# A nanobody against the chaperone NapD

The binder covers a sheet of strands on NapD from Telmatospirillum, a largely hydrophobic surface with charged residues along its border. It is a 126-residue nanobody (VHH), and both chains are numbered sequentially.

Target: MSPKGPTSVRIGKFVEEEHRRWRDEGANLCGVLVLADPDRAQGVGAALAAMPGIEVHRIEDDGRLIVTIEDTDEEWAGQILTRLPTVEGVLATSLVYHHCE

Starting binder: QVQLVESGGGLVQPGGSLRLSCAASGSIYSLNLRGWYRQAPGKQRELVAHINSIGYTTYADSVKGRFTISRDNAKNTVYLQMNSLKPEDTAVYYCNEDAFELSSSGKTLTYLGDSWGQGTQVTVSS

Predicted complex (target, then binder):
Amino acid sequence: MSPKGPTSVRIGKFVEEEHRRWRDEGANLCGVLVLADPDRAQGVGAALAAMPGIEVHRIEDDGRLIVTIEDTDEEWAGQILTRLPTVEGVLATSLVYHHCE
Amino acid sequence: QVQLVESGGGLVQPGGSLRLSCAASGSIYSLNLRGWYRQAPGKQRELVAHINSIGYTTYADSVKGRFTISRDNAKNTVYLQMNSLKPEDTAVYYCNEDAFELSSSGKTLTYLGDSWGQGTQVTVSS
């Protein structure tokens, strides 16, 4: 059931539930749109690409970055997703898609 | 390509409300991120709100608590309810869509590009 209202609800519970599933069931993949100031987008892209589990697929001239996040040995994708807003230059993150097998 | 048409803009007094609509037609993709951006004269276009295919939303800090984005998938329409409007909300509001395609396995996400509406003017003034 999709949450209603603000952008982030029950992140802690979501993280705990996905961690248990990852340990027992399979891997996670998240598709995310990251918004940065246009003049900082290349630098943000480089910072994101340096984070384990993140691949930057596209950087648009207006500051939209298309990113995927997969589990690493150290973190599952949901934990990485919650850290994206802390990357310098990131104005917003929007979840496009989440897959767990 | 999807075609986007905005409506609902206008002139309103401070404290007032407006509801913007963004109807989509043409090549409709089921996996998308729909949103509203705005651009005031002399400023860069900025995000207002996003909503994904299953209803998850993201808002700019400047509009949290005052604006609500929603979607009606049966009508392929996205709405922006704007309450407690302030003069600084004056801008041209653009709706957009970022379209994606998911492989049959669910493991590959392909970005298909973006589409933008022509914009609708919102003016908040005494």

Structures and outcomes alike come from computer prediction, and nothing here is measured. Each step is compared with the working design, the best so far, and its replacements are carried forward only where stated.

## CDR2 and the target's strands

Step 1 makes Y56D and T58D, and the model suggests looser binding. Binder Y56 rests on target L95, while T58 hydrogen-bonds to target S94 and the backbone of T93. The aspartates only graze the target. Charge probably suits this uncharged patch poorly, though either replacement could be responsible.

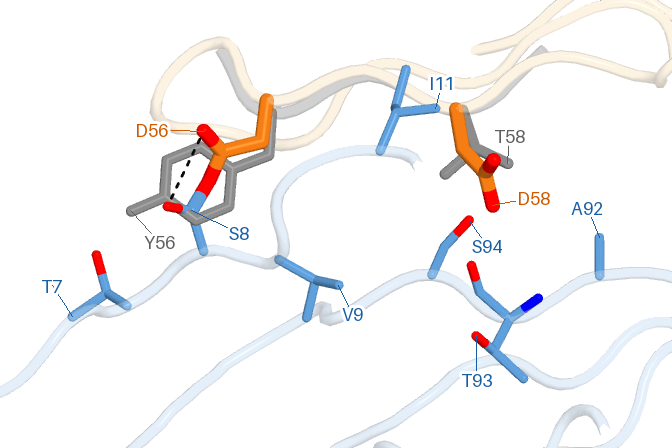
Y56D and T58D near target V9, T93 and S94, with old side chains gray, new ones orange and target residues blue. In every panel, a dashed line is a polar contact in that particular model; the text goes by what most predictions agree on, which may be fewer bonds.

Step 2, T57Y with F100Y, has a flat computed outcome. Y57 reaches target S8, V9 and R10 and bonds to the R10 backbone, where threonine only brushed T7. Y100 keeps the contacts with target I66 and V96. The pose shifts, however, and binder G106 loses its backbone bond to target Y97, so gains and losses may cancel.

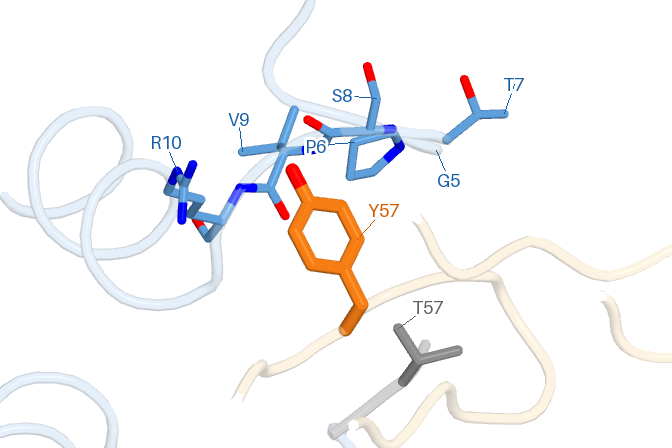
T57Y beside target S8, V9 and R10.

Step 3 is N52D, and the variant is predicted to bind far worse. Binder N52 hydrogen-bonds to the backbone of target L95, whereas with aspartate no reliable complex emerges. Burying a charge that cannot donate a hydrogen bond is a likely cause.

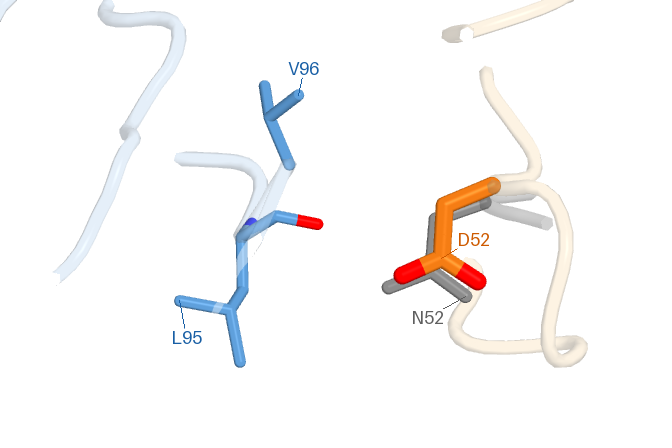
N52D beside target L95 and V96.

## The central patch and its rim

For step 4, F100V with K107N, the prediction is worse binding. Valine keeps target V96 but falls short of I66, and asparagine leaves target E101 and merely skims L29. The pose moves and the G106 bond to target Y97 disappears. Both side chains are shorter, and their effects cannot be separated.

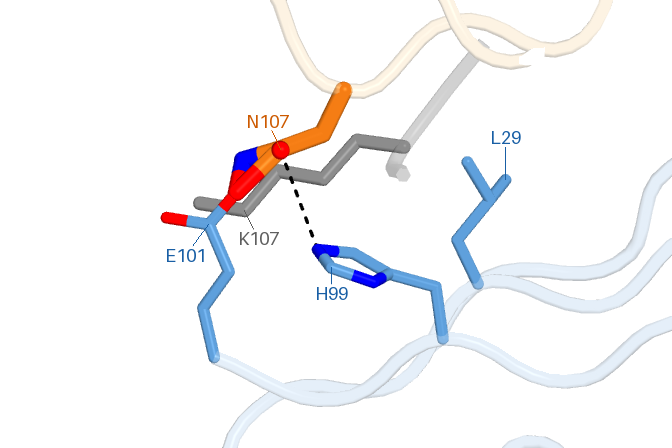
K107N near target L29, H99 and E101.

In step 5, the model suggests that binder L33F loosens binding greatly. The leucine nestles against the target's own L33 and S94, and the variant cannot be placed with confidence. The space probably cannot take a rigid ring.

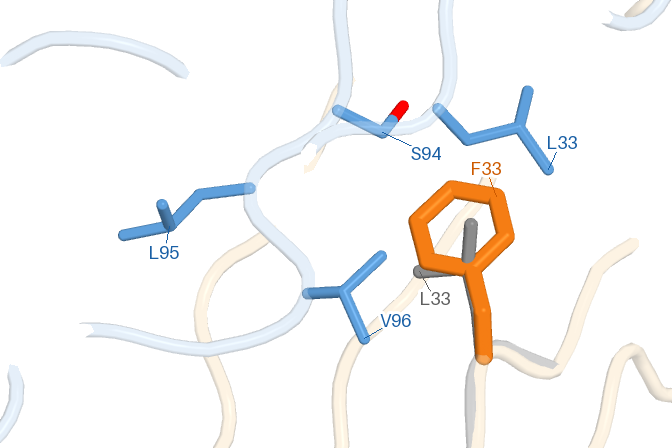
Binder L33F by target L33, S94 and V96, with the variant laid onto the earlier pose.

Step 6 pairs N52W with Y111I, and the computed outcome is strongly negative. At stake are the N52 bond to target L95 and the contacts of Y111, which lies against target R58 and I66 and bonds to R64. No dependable pose results. Crowding at 52 and lost reach at 111 are both plausible.

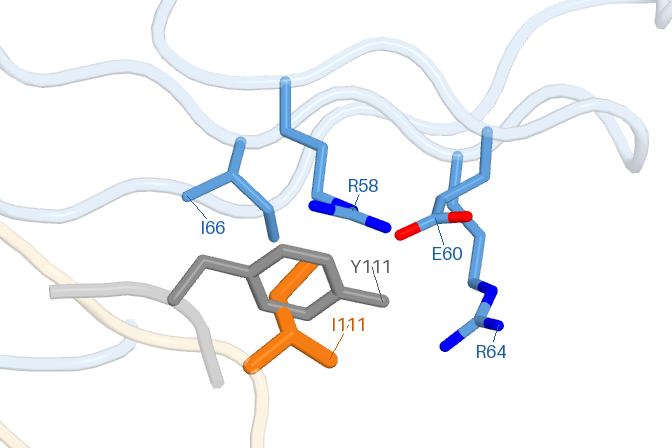
Y111I near target R58, E60, R64 and I66.

With F100G and G106R, step 7 is also expected to bind far worse. The model finds no convincing arrangement. Glycine removes the ring covering target I66 and V96, and arginine adds bulk where the binder's backbone meets target Y97. Either could disrupt CDR3.

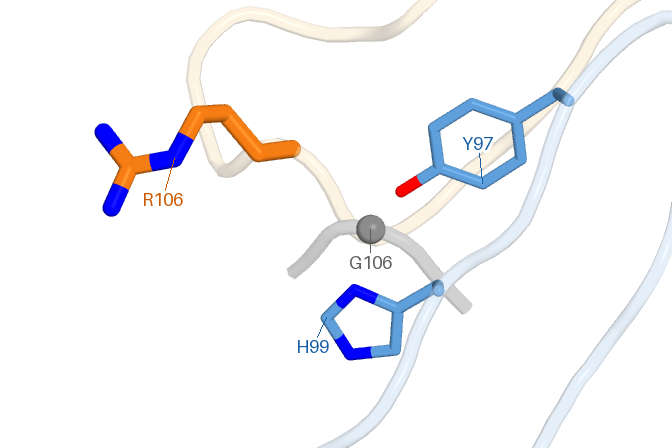
G106R by target Y97 and H99, with the variant laid onto the earlier pose.

Step 8 combines I54Y and K107R, and predicted binding improves. Binder I54 has no consistent partner, but tyrosine settles against target Y97. K107 touches target E101, while arginine forms a salt bridge with E70 in a shifted pose. Ring packing and charge pairing may both help, and both replacements enter the working design.

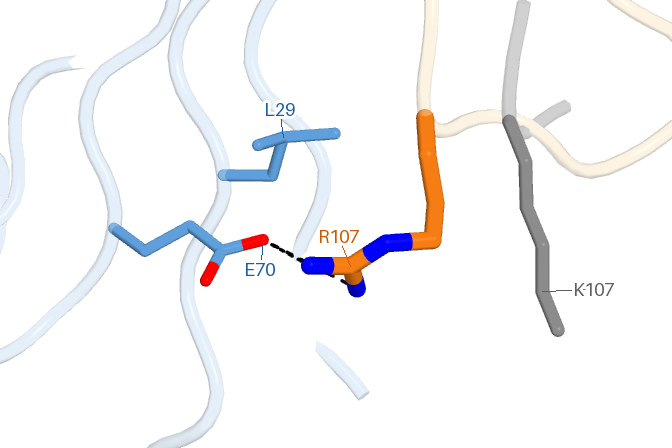
K107R near target L29 and E70, with the old binder laid onto the new pose.

For step 9, H50T with Y111W, the model suggests looser binding. Threonine preserves the contact and hydrogen bond of H50 with target S94. Tryptophan keeps target E60 and I66 and adds R58, but lacks the tyrosine's bond to R64. That loss may matter, although the smaller residue at 50 could too.

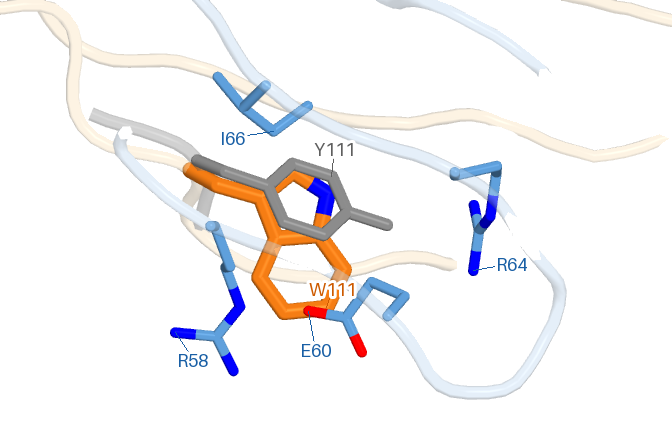
Y111W among target R58, E60, R64 and I66, with the old binder laid onto the new pose.

## CDR2 and the N-terminal segment

Step 10, N52A, has a positive computed outcome. Alanine gives up the bond to target L95 and sits against V96. Binder G55 and T57 gain backbone-to-backbone bonds with target V9 and I11, and Y37 bonds to target R64 while Y111 stops doing so. A small, neutral side chain apparently lets CDR2 seat more closely, which fits the results with aspartate and tryptophan. N52A joins the working design.

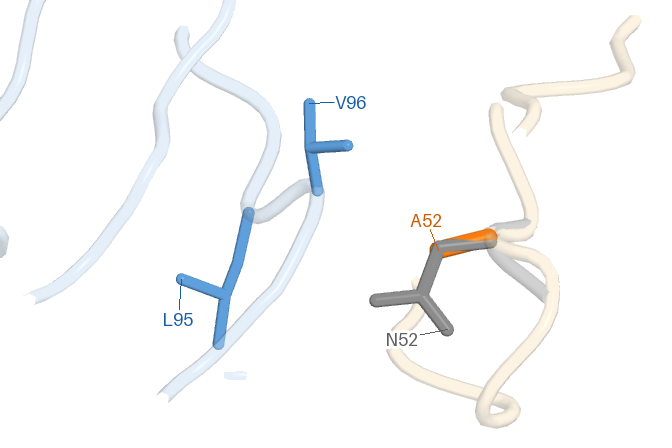
N52A by target L95 and V96, with the old binder laid onto the new pose.

Step 11 is Y56I, predicted to bind far worse. Binder Y56 now spans target F14 and L95, but isoleucine reaches only L95. Binder D98 also loses its packing against target R64. Hydrophobicity alone seems insufficient here without the ring's reach.

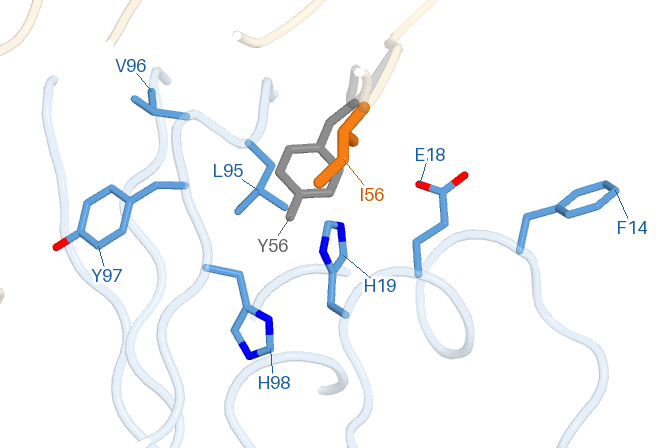
Y56I near target F14 and L95.

For step 12, T57W with F100L, the prediction is again much worse. Tryptophan adds contact with target V9 and R10 but loses the backbone bond to I11. Leucine holds target I66 and releases V96, and binder Y37 parts from target L35 and R64. Tyrosine at 57 is tolerated in step 2, in a different background, so bulk alone is an uncertain explanation.

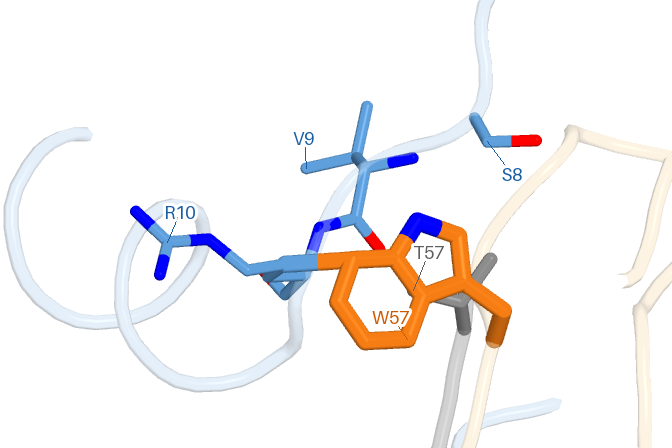
T57W against target S8, V9 and R10.

## Contacts around the sheet

In step 13, the model suggests that L31I loosens binding. Binder L31 leans on target V96, which isoleucine hardly reaches, and binder Y59 loses target R10. Branching nearer the backbone probably fits this spot less well.

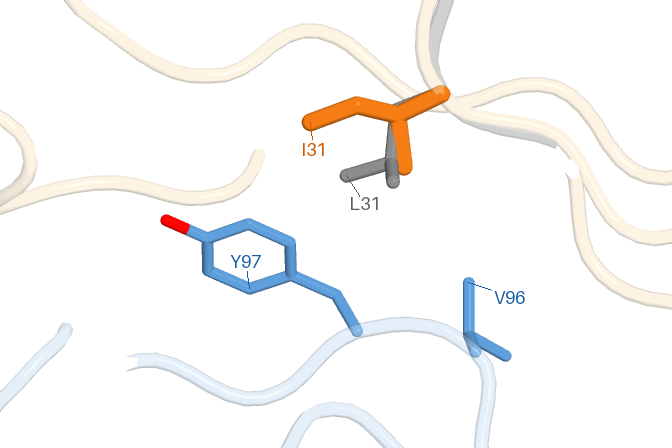
L31I by target V96 and Y97, with the old binder laid onto the new pose.

Step 14, T57I, has a negative computed outcome. Isoleucine keeps the contact with target S8 and the backbone pairing with V9 and I11. It lacks the threonine hydroxyl's bond to the V9 backbone, the likeliest reason for the drop.

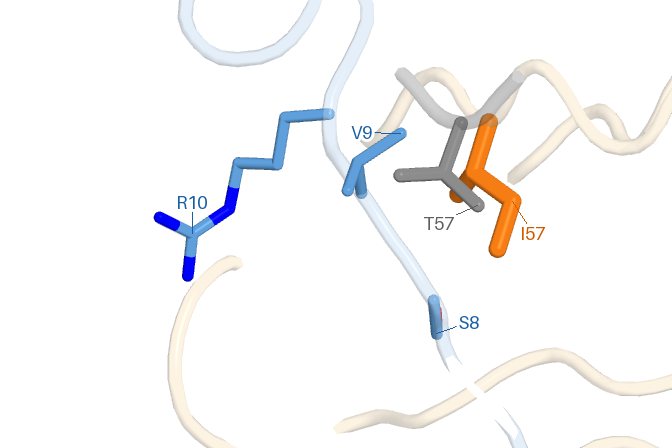
T57I beside target S8, V9 and R10.

With Y56F and D98Y, step 15 is expected to bind far worse. Phenylalanine retains target F14 and L95 and adds H98. Y98 touches target L33 and R64 but cannot form the aspartate's salt bridge with R64, and binder Y37 loses its bond to that arginine too. The missing charge pair is a plausible cause, but neither replacement is tested alone.

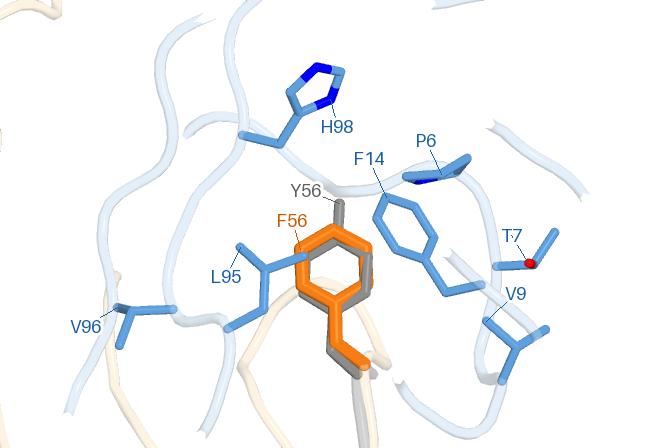
Y56F among target F14, L95 and H98.

For step 16, Y111N, predicted binding is much worse. Asparagine keeps target I66 but loses E60. Farther away, binder A52, G55 and T57 lose contacts with target V96, V9 and S8. The tyrosine may steady the whole binder by bracing this edge.

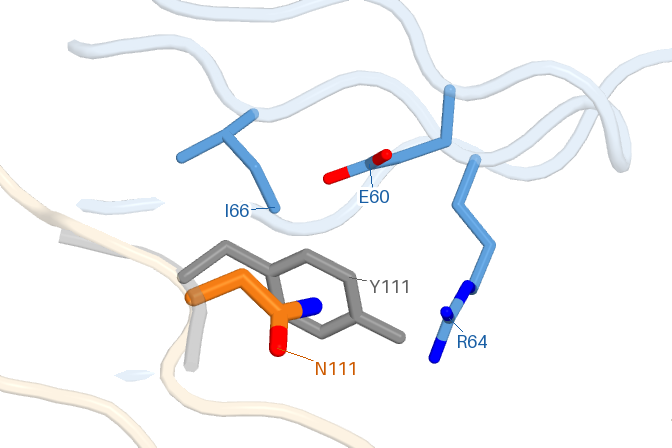
Y111N near target E60, R64 and I66.

## What the target wants

The best design carries N52A, I54Y and K107R, and is predicted to bind far better than the start, with a confidently modeled interface.

Final binder: QVQLVESGGGLVQPGGSLRLSCAASGSIYSLNLRGWYRQAPGKQRELVAHIASYGYTTYADSVKGRFTISRDNAKNTVYLQMNSLKPEDTAVYYCNEDAFELSSSGRTLTYLGDSWGQGTQVTVSS

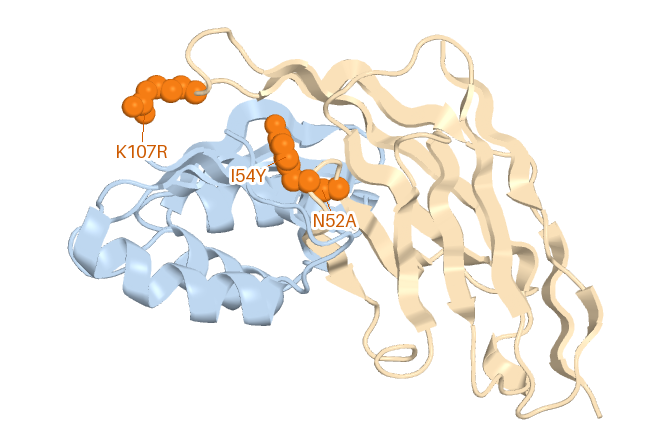
The final complex, with the target pale blue, the binder pale orange and side chains that differ from the start as orange spheres.

The predictions favor close hydrophobic cover of the sheet, with leucines at binder 31 and 33 and a small alanine at 52, against target V96, L33 and S94. Rings suit binder 56 over target F14 and L95, and 111 over E60 and I66, with tyrosine the best tried at both. An aromatic at 100 spans target I66 and V96, although it is only ever replaced alongside another residue.

At the rim, the predictions favor threonine at binder 57, bonding to the target's N-terminal backbone, and the combination of Y54 on target Y97 with R107 near E70 and E101. Binder D98 supplies a salt bridge to target R64 that appears worth keeping.

They argue against negative charge at binder 52, a ring at 33, isoleucine at 31, 56 or 57, and a short side chain at 111. Extra contacts are no guarantee of better predicted binding, especially when a hydrogen bond or salt bridge is lost in exchange.